# Substitutions in a minibinder designed against hypoxanthine phosphoribosyltransferase

The surface covered by the starting binder on hypoxanthine phosphoribosyltransferase, an enzyme of purine salvage, consisted of two short strands, the serine-rich loop between them and one face of a neighbouring helix. The binder was a 92-residue miniprotein. All structures described here were computed, and every change in binding is a prediction of how well the two chains fit together rather than a measurement.

Target sequence: MENLAKDIDEILITEEELKQKIKELGSQITKDYEGKKLMLVGVLKGAVMFMADLSRCIDLPLSLDFMAVSSYGSSTHSSGIVKIIKDLDISIEGKDVLIVEDIIDSGLTLSYLRKTLLGRKPKSLKICTILDKPERREADVKVDYVGFKIPDKFVVGYGLDFDEKYRNLPFIGVLKPELYS

Starting binder sequence: GLSPEERAADEALIRRVLREELGLTDDEIEQVLDVVRDFLDNPSADIELKYRLRVGDYIVDAFFDEDGDVIAFIYDARTGDLRLRLVIIVAN

A model of the two together, with the target as the first chain:
């Protein structure tokens, strides 16, 4: 990681801290979903590492699938359009669905996604994120499982990118400001 | 309610994306916009599916959600794949 670490101003959340938190989240989800039809829905691409690690910490039979979306928004209004790049292959009807995200900041895309999935009649729909950036929040969205609340800093690693780079860092780091300003 | 400026911005966004992503004709785009305009002119708490229409190679399902916002799902008519979801925010 020496080459990638040169671009990192500070490590905000270490690999060990991530592992421990995910273990805790997995244990809580195991308890909460015992006896239910648990399905994880990972939001590509950012949640790929978290989804993989979290699923291996849930001691229940589960199914998993992924979505990839992008959005178009008005610069003057909160209305938007969600383009479905990859939709789910597995039906969520009647299932206990847990959306798995890497980070929630404004919550707008997540709010739109939640509305879309509720229309498909899951038995329940909850949200899990490894990172929460509440200072950036614009949408009123409830997050049911939160790994870490972080300050308003530009973070990369563990699936989070800048310009499609740094996703493969095993930790969450703050990118040096000169690289994105 | 939406101001005239907000409404014009939403229609411009919808028109651009429908043309660019789905290749709809101007007449087809106007069919979708007419549905959206009907919702905006006739607010309701009823969340049942209000419209299902064929527009070119696509199926459009439109309704109010529980927040009073206008939702339109646009599916590929041949495969049933969801291609776009429109959200028009009406409530403040």
């Amino acid at each position: 990681m020496e080459n990638l670490a040169k671009d990192i101003d500070e490590i905000l959340i270490t690999e060990e801290e991530l592992k421990q938190k995910i273990k805790e989240l997995g244990s809580q989800i195991t308890k909460d979903y015992e006896g239910k039809k648990l399905m994880l829905v990972g939001v590509l691409k950012g949640a790929v590492m978290f989804m993989a690690d979290l699923s291996r910490c849930i001691d229940l039979p589960l199914s998993l699938d992924f979505m990839a979306v992008s959005s178009y928004g008005s610069s003057t209004h909160s209305s938007g359009i969600v383009k479905i790049i990859k939709d789910l292959d597995i039906s969520i009807e009647g299932k206990d669905v847990l959306i798995v995200e890497d980070i929630i900041d404004s919550g707008l895309t997540l709010s739109y996604l939640r509305k879309t999935l509720l229309g498909r009649k899951p038995k329940s729909l909850k949200i899990c994120t490894i990172l929460d950036k509440p200072e950036r929040r614009e949408a009123d969205v409830k997050v049911d499982y939160v790994g870490f609340k972080i300050p308003d800093k530009f973070v990369v690693g563990y699936g989070l990118d800048f310009d499609e780079k740094y996703r493969n860092l095993p930790f969450i780091g703050v990118l040096k400001p000169e690289l994105y300003s | 309610g939406l101001s005239p400026e907000e409404r014009a911005a939403d229609e411009a966004l919808i028109r651009r994306v429908l043309r660019e992503e789905l290749g709809l004709t101007d007449d087809e785009i106007e069919q979708v916009l007419d549905v959206v305009r009907d919702f905006l002119d006739n607010p309701s708490a009823d969340i049942e599916l209000k419209y299902r229409l064929r527009v070119g190679d696509y199926i459009v399902d439109a309704f109010f959600d529980e927040d009073g916002d206008v939702i339109a799902f646009i599916y590929d008519a041949r495969t049933g794949d969801l291609r776009l979801r429109l959200v028009i925010i009406v409530a403040n």

The binder's first helix carried D10, L13, V17 and E21 toward the target's strands and loop. Its fourth strand ran alongside target residues G80 to I84, joined to them by backbone hydrogen bonds, while binder residues D65, D67 and D69 formed salt bridges with K115 of the target helix. Each variant was made from, and compared with, the best design available at that point, called the baseline.

1. The first variant was L2I/L13F. Binder L2, in the N-terminal loop, had rested against target H77, and L13, in the first helix, against target Y72, G73 and I81. The predicted effect on binding, relative to the baseline, was to reduce it, and the variant was set aside. It could not be placed reliably on the target, so no new contacts could be assigned. Isoleucine branches closer to the backbone than leucine, and phenylalanine is larger and more rigid. Either might have disturbed the fit.

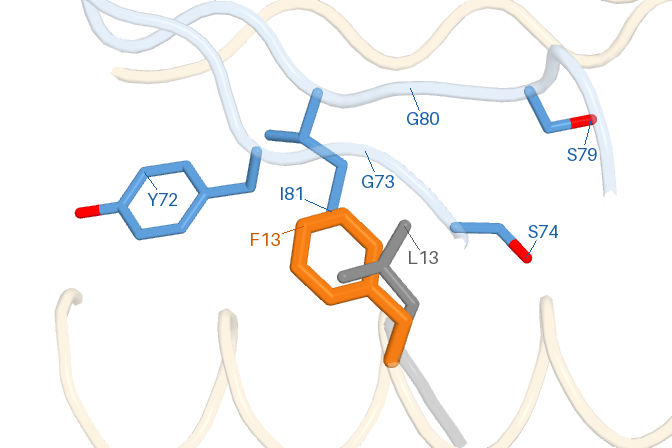
L13F overlaid on the baseline pose near target Y72, G73 and I81, with the old side chain in gray, the new one in orange and target residues in blue. Here and below, any dashes link polar atoms that lie close in one sampled model; some don't hold up in repeat predictions, and the text doesn't count them.

2. The variant F73M/A91S altered the binder's third strand and its C-terminal loop, where neither original residue had a persistent contact with the target. Together the substitutions increased the predicted affinity, and the variant became the baseline. Neither M73 nor S91 made a lasting contact, and binder L2 drew away from target H77. The contacts did not explain the gain, nor could it be assigned to one substitution.

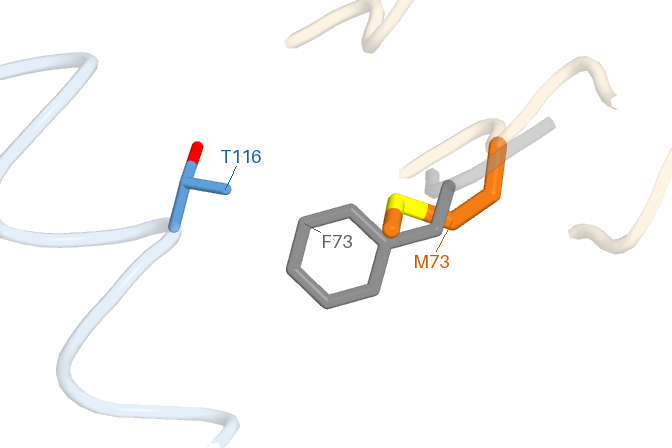
The binder substitution F73M, shown with target T116.

3. L13F was next made alone. In the current baseline, this helical leucine lay against target Y72, G73, S74 and I81. With phenylalanine swapped in, the design ended up a much weaker binder in the prediction and was not kept. No dependable binding arrangement emerged. The aromatic ring was thus unfavourable by itself, perhaps because it fitted poorly into a space that suited leucine's smaller, branched side chain.

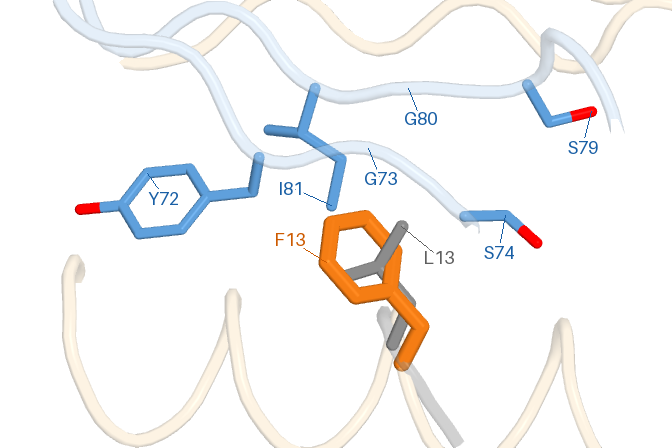
L13F overlaid on the baseline pose, with target Y72, G73, S74 and I81.

4. The variant E21K/L86I changed both the first helix and the fourth strand. Binder E21 had packed against target Y72 and K83, forming a hydrogen bond with the tyrosine and a salt bridge with the lysine. Binder L86 had touched target I81. The computed effect was a large reduction in binding, and the baseline stood. The variant's position on the target was uncertain. Putting a positive charge opposite K83 was the more obvious suspect, although a contribution from L86I could not be excluded.

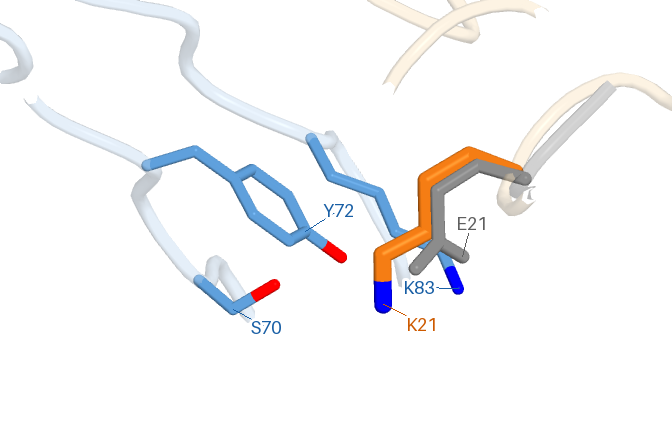
E21K overlaid on the baseline pose, with target S70, Y72 and K83.

5. L2Y/V17Y introduced two tyrosines. Binder L2 had only grazed target H77, whereas V17, one helical turn beyond L13, had sat against target Y72 and I81. The pair sharply decreased the predicted affinity and was discarded. No well-defined complex was obtained. A tyrosine in place of the compact valine may have held the helix away from the target, but the two substitutions were not tested separately.

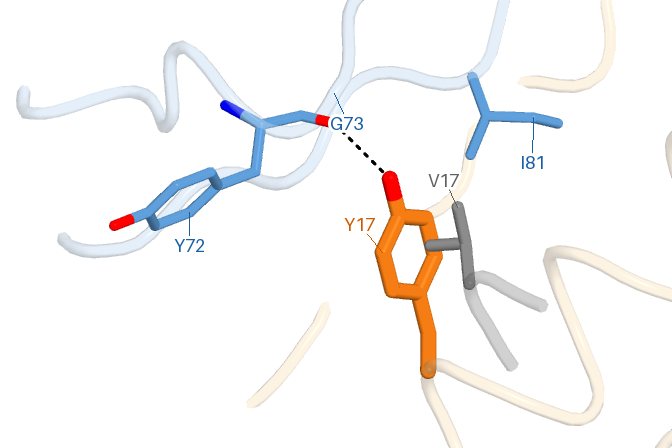
V17Y, shown with target Y72, G73 and I81.

6. Both substitutions in D10E/R83K preserved charge. Binder D10, in the first helix, had hydrogen-bonded to target H77 and S79 and packed against the histidine. Binder R83, in the loop before the fourth strand, had formed a backbone hydrogen bond with target I84. The design ended up a weaker binder in the model and was dropped. Its placement was too uncertain for contacts to be read. A backbone bond should be equally available to lysine, so the extra methylene of glutamate, which would displace the carboxylate from its partners, was a plausible but unproven cause.

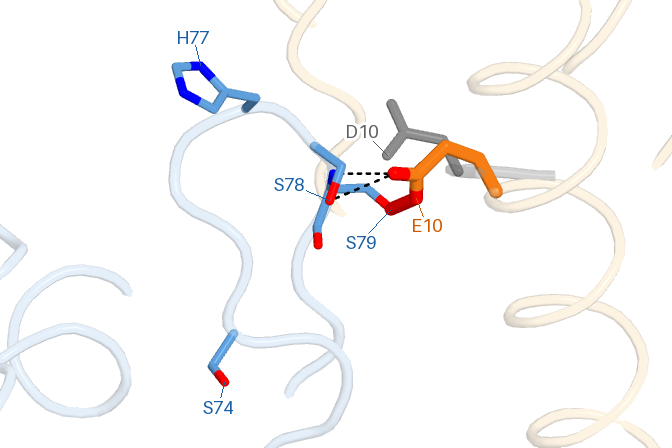
D10E, shown with target S74, H77, S78 and S79.

7. L13S placed a small polar residue at the helical position where the binder's leucine touched target Y72, G73, S74 and I81. Its predicted effect was to reduce binding greatly, leaving the baseline unchanged. The variant found no reliable seat on the target. Serine would cover little of the nonpolar surface of Y72 and I81, and it is also a poorer helix former. Taken with L13F, this suggested that the position needed a hydrophobic side chain of about leucine's size.

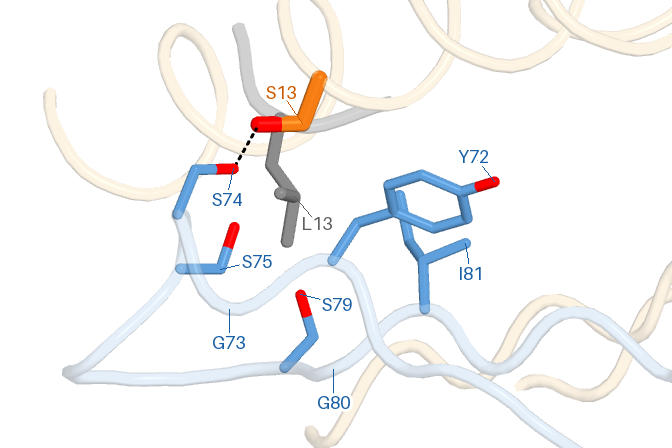
L13S, shown with target Y72, G73, S74 and I81.

8. E21W replaced the helical glutamate that linked the binder to target Y72 and K83. The substitution greatly decreased the computed affinity and was not carried forward. No trustworthy model of the complex resulted. Tryptophan offers ample surface for packing, but it can neither form the salt bridge nor accept a hydrogen bond as a carboxylate does. Both variants that removed E21 had fared badly, consistent with a need for an acidic group here.

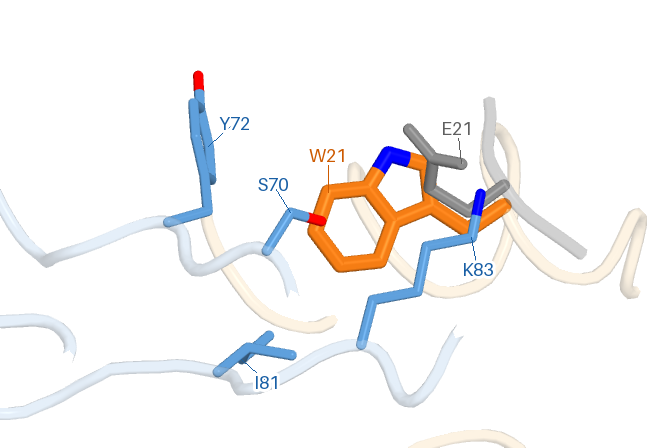
E21W, shown with target S70, Y72, I81 and K83.

9. R85L lay in the binder's fourth strand. The arginine's backbone had paired with target V82, while its side chain had lain against target K115 and T116 and hydrogen-bonded to the threonine. With leucine swapped in, the design was predicted to be a much stronger binder, and it became the baseline. L85 kept the backbone bond and packed against target V82 and T116, and binder V87 gained contact with target Y112. Leucine probably suited this largely nonpolar space between the target's strand and helix, and it also removed a positive charge from beside K115. These benefits appeared to outweigh the lost side-chain hydrogen bond.

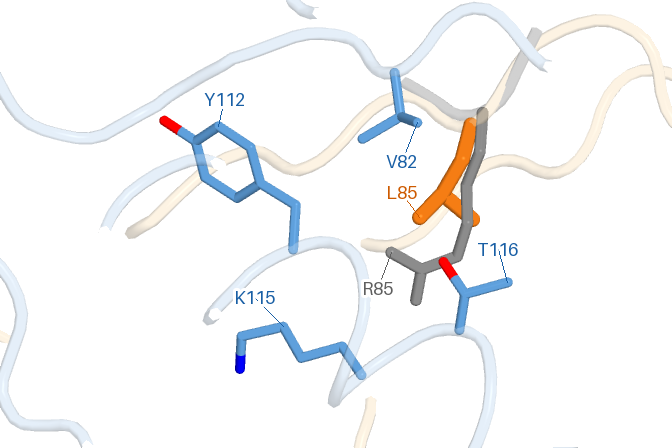
R85L, shown with target V82, Y112, K115 and T116.

10. L13F was then made in the background containing L85, where binder L13 touched target Y72, S74, G80 and I81. The predicted effect was to reduce binding, and leucine was retained. This time the complex could be examined. F13 kept the leucine's neighbours and added target G73, and binder I71, M73 and L85 gained contacts with the target helix. However, binder A9 lost target T76, D10 lost its hydrogen bond to target S74, and L84 lost target I81. The ring seemed to be accommodated only at a cost to the surrounding fit.

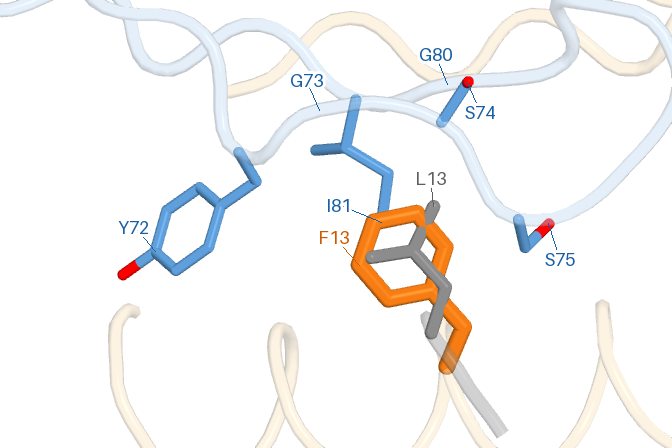
L13F, shown with target Y72, G73, S74, G80 and I81.

11. V87E introduced a charge into the fourth strand, where the binder's valine had paired through its backbone with target G80 and packed against target Y112 and K115. The change sharply decreased the predicted affinity, and the baseline stood. E87 preserved those contacts and even formed a salt bridge with K115. Binder D67 lost its own bridge to that lysine, however, while D10 lost its bond to target S74 and L85 its contact with target V82. The glutamate probably competed for a lysine already supplied with acidic partners, and partly burying a carboxylate beside Y112 may have added a desolvation penalty.

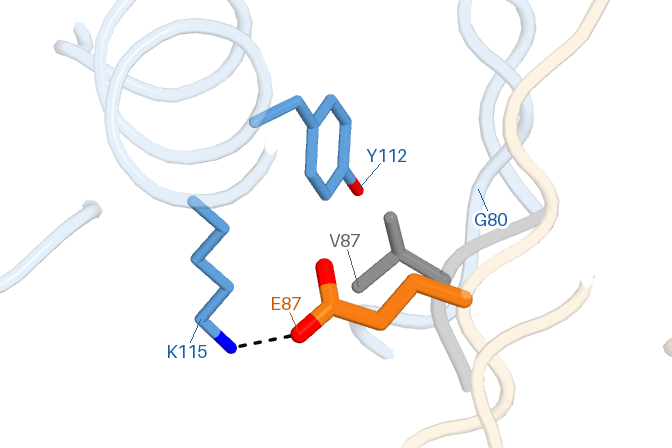
V87E, shown with target G80, Y112 and K115.

12. L86N/I89Y altered two more residues of the fourth strand. Binder L86 had touched target I81, and I89 had rested on target S78 with a hydrogen bond from its backbone to S79. The design ended up a far weaker binder in the calculation and was discarded. N86 remained against I81 and hydrogen-bonded to target S79 and the backbone of G80. Y89 paired with the backbone of target S78 and packed against Y112. The first helix's contacts with the target loop were rearranged: binder E6 and A9 lost their partners, and D10 exchanged its bond to S74 for bonds to T76 and S78. The added polar contacts may not have repaid this disturbance and the loss of nonpolar cover over I81, although neither substitution could be singled out.

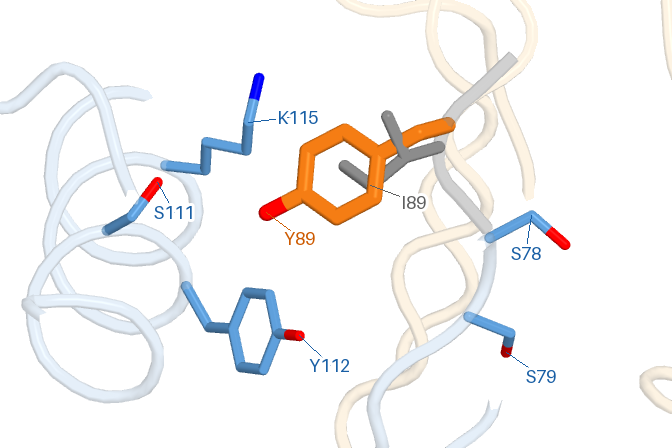
I89Y, shown with target S78, S79, Y112 and K115.

13. R83P changed the loop leading into the fourth strand, where the binder's arginine had formed a backbone hydrogen bond with target I84. The computed effect was to improve binding, and the variant became the baseline. P83 had no persistent target contact, and the binder shifted so that the strand pairing moved by two residues. Binder L85 now paired with target I84, V87 with V82, and I89 with G80. Binder L84 left target I81 for I84, while A9 and L82 lost their contacts with target T76 and I84, respectively. Proline lacks an amide hydrogen and restricts the backbone, so it may have disfavoured the old pairing and promoted a better-fitting one.

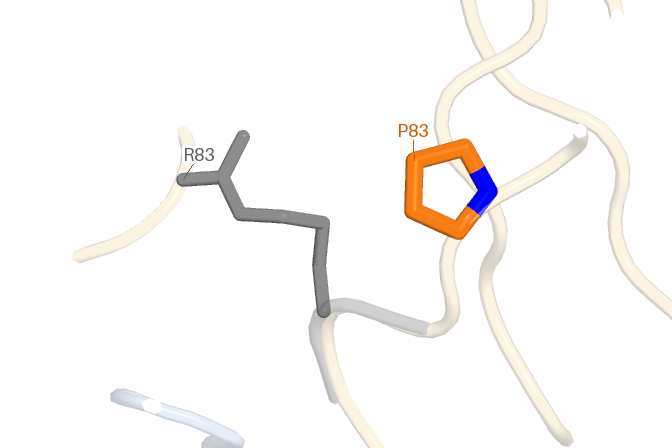
The binder substitution R83P, with the two designs superimposed and no target residue near enough to be drawn.

14. L85R restored the original arginine to the fourth strand. In the shifted arrangement, binder L85 engaged the target only through a backbone hydrogen bond with I84. The substitution left the predicted affinity essentially unaltered, and L85 was kept. R85 made the same backbone bond, while binder M73 gained contact with target T116 and L86 with target K83. Leucine's earlier advantage had apparently depended on the side chain lying between target V82 and T116, a place now occupied by binder V87.

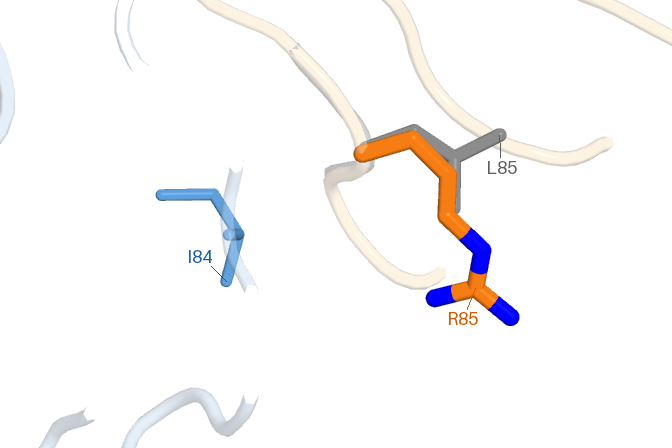
L85R, shown with target I84.

15. D69H/V87I changed the third and fourth strands. Binder D69 had formed a salt bridge with target K115, and V87 had paired with the backbone of target V82 and packed against T116. With both swapped in, the design was predicted to be a weaker binder and was set aside. H69 made only marginal contact with K115, and binder I89 lost its packing against that lysine. I87 kept the valine's contacts and added packing against V82. Loss of the salt bridge was a likely cause, since histidine carries no negative charge, but crowding by the larger isoleucine remained possible.

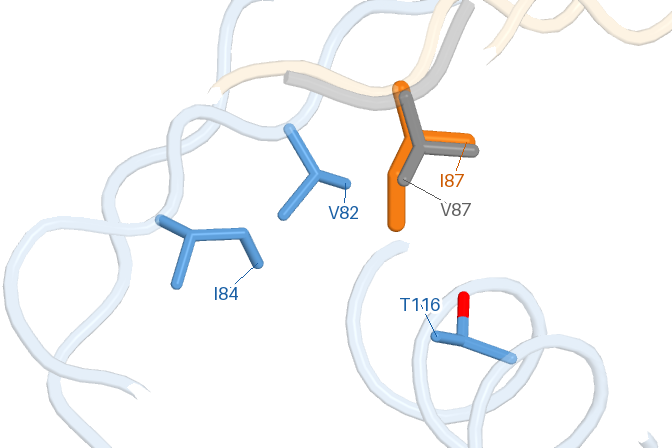
V87I, shown with target V82, I84 and T116.

16. L86M replaced the fourth-strand leucine that rested on target I81. Relative to the baseline, it did essentially nothing to predicted binding, and leucine was retained. M86 still touched I81 and also reached target K83. A flexible nonpolar side chain of similar size appeared to serve equally well, and the additional contact brought no evident benefit.

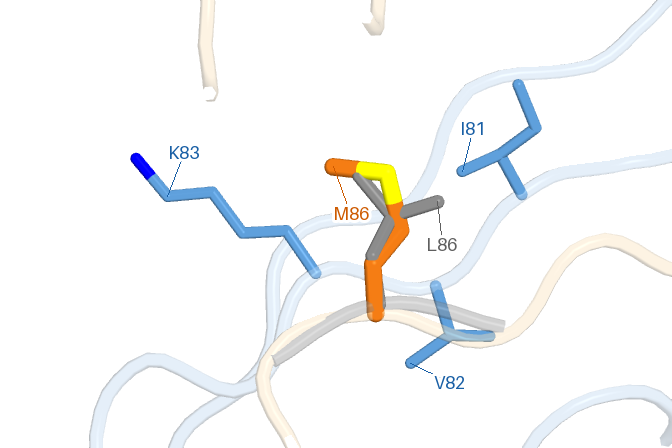
L86M, shown with target I81, V82 and K83.

17. V17L/L84P altered the first helix and the loop before the fourth strand. Binder V17 had packed against target Y72 and I81, and L84 against target I84. The pair greatly decreased the computed affinity and was not adopted. Both new residues kept the same partners, and binder P83 and L86 gained contacts with target D87 and K83, respectively. Binder E21, however, lost both its hydrogen bond and its packing with target Y72. The longer leucine may have pushed the tyrosine and glutamate apart, or a second consecutive proline may have strained the entry to the strand. The variant did not distinguish these possibilities.

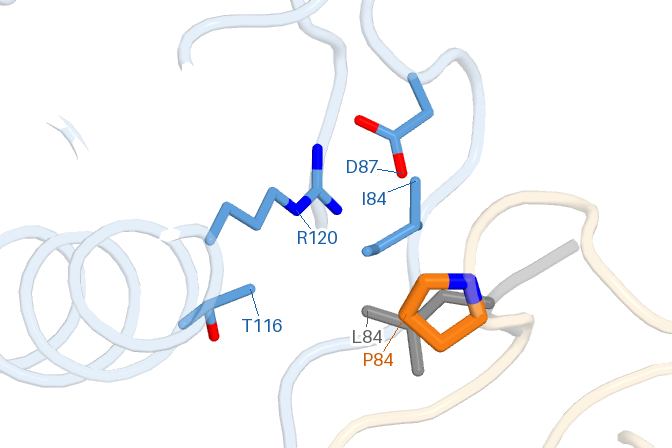
L84P, shown with target I84, D87, T116 and R120.

The best design overall was variant 13, which carried F73M/R83P/R85L/A91S. It was predicted to bind far better than the starting design, and its interface was modelled with confidence.

Final binder sequence: GLSPEERAADEALIRRVLREELGLTDDEIEQVLDVVRDFLDNPSADIELKYRLRVGDYIVDAFFDEDGDVIAMIYDARTGDLPLLLVIIVSN

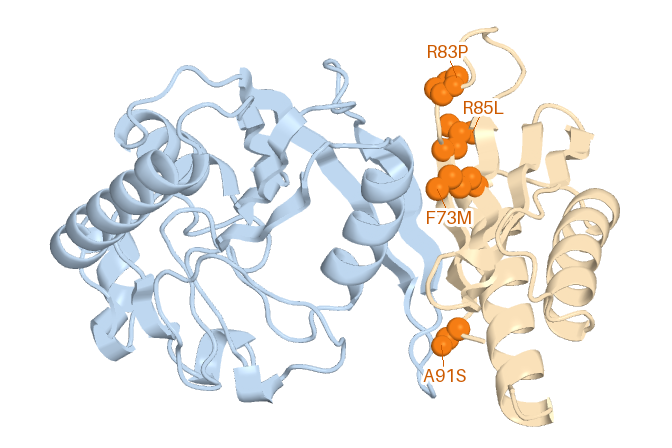
The whole final complex, with the target in pale blue, the binder in pale orange and the side chains that differ from the starting design as orange spheres.

Against this target, the predictions favoured a binder strand paired with the exposed backbone of target G80, V82 and I84, supplied in the final design by I89, V87 and L85. Aliphatic side chains suited the side facing the target helix, with binder V87 against T116 and I89 against Y112 and K115. Binder L86 and I88 covered target I81, and methionine was an acceptable alternative at 86. Proline at binder position 83 favoured this alignment, in which position 85 tolerated either leucine or arginine.

On the first helix, the predictions favoured modestly sized hydrophobic residues, L13 and V17, over target Y72 and I81. Acidic residues surrounded the nonpolar contacts: binder D10 at target H77 and S79, E21 at target Y72 and K83, and D65, D67 and D69 at target K115. The evidence for D10, V17 and D69 came only from paired substitutions and was therefore less certain.

The predictions argued against an aromatic or small polar residue at binder position 13, against giving up the carboxylate at 21, and against a charged side chain where the strand packed on the target helix. New contacts were poor guides in themselves, since several variants gained them while losing established ones and were predicted to bind more weakly.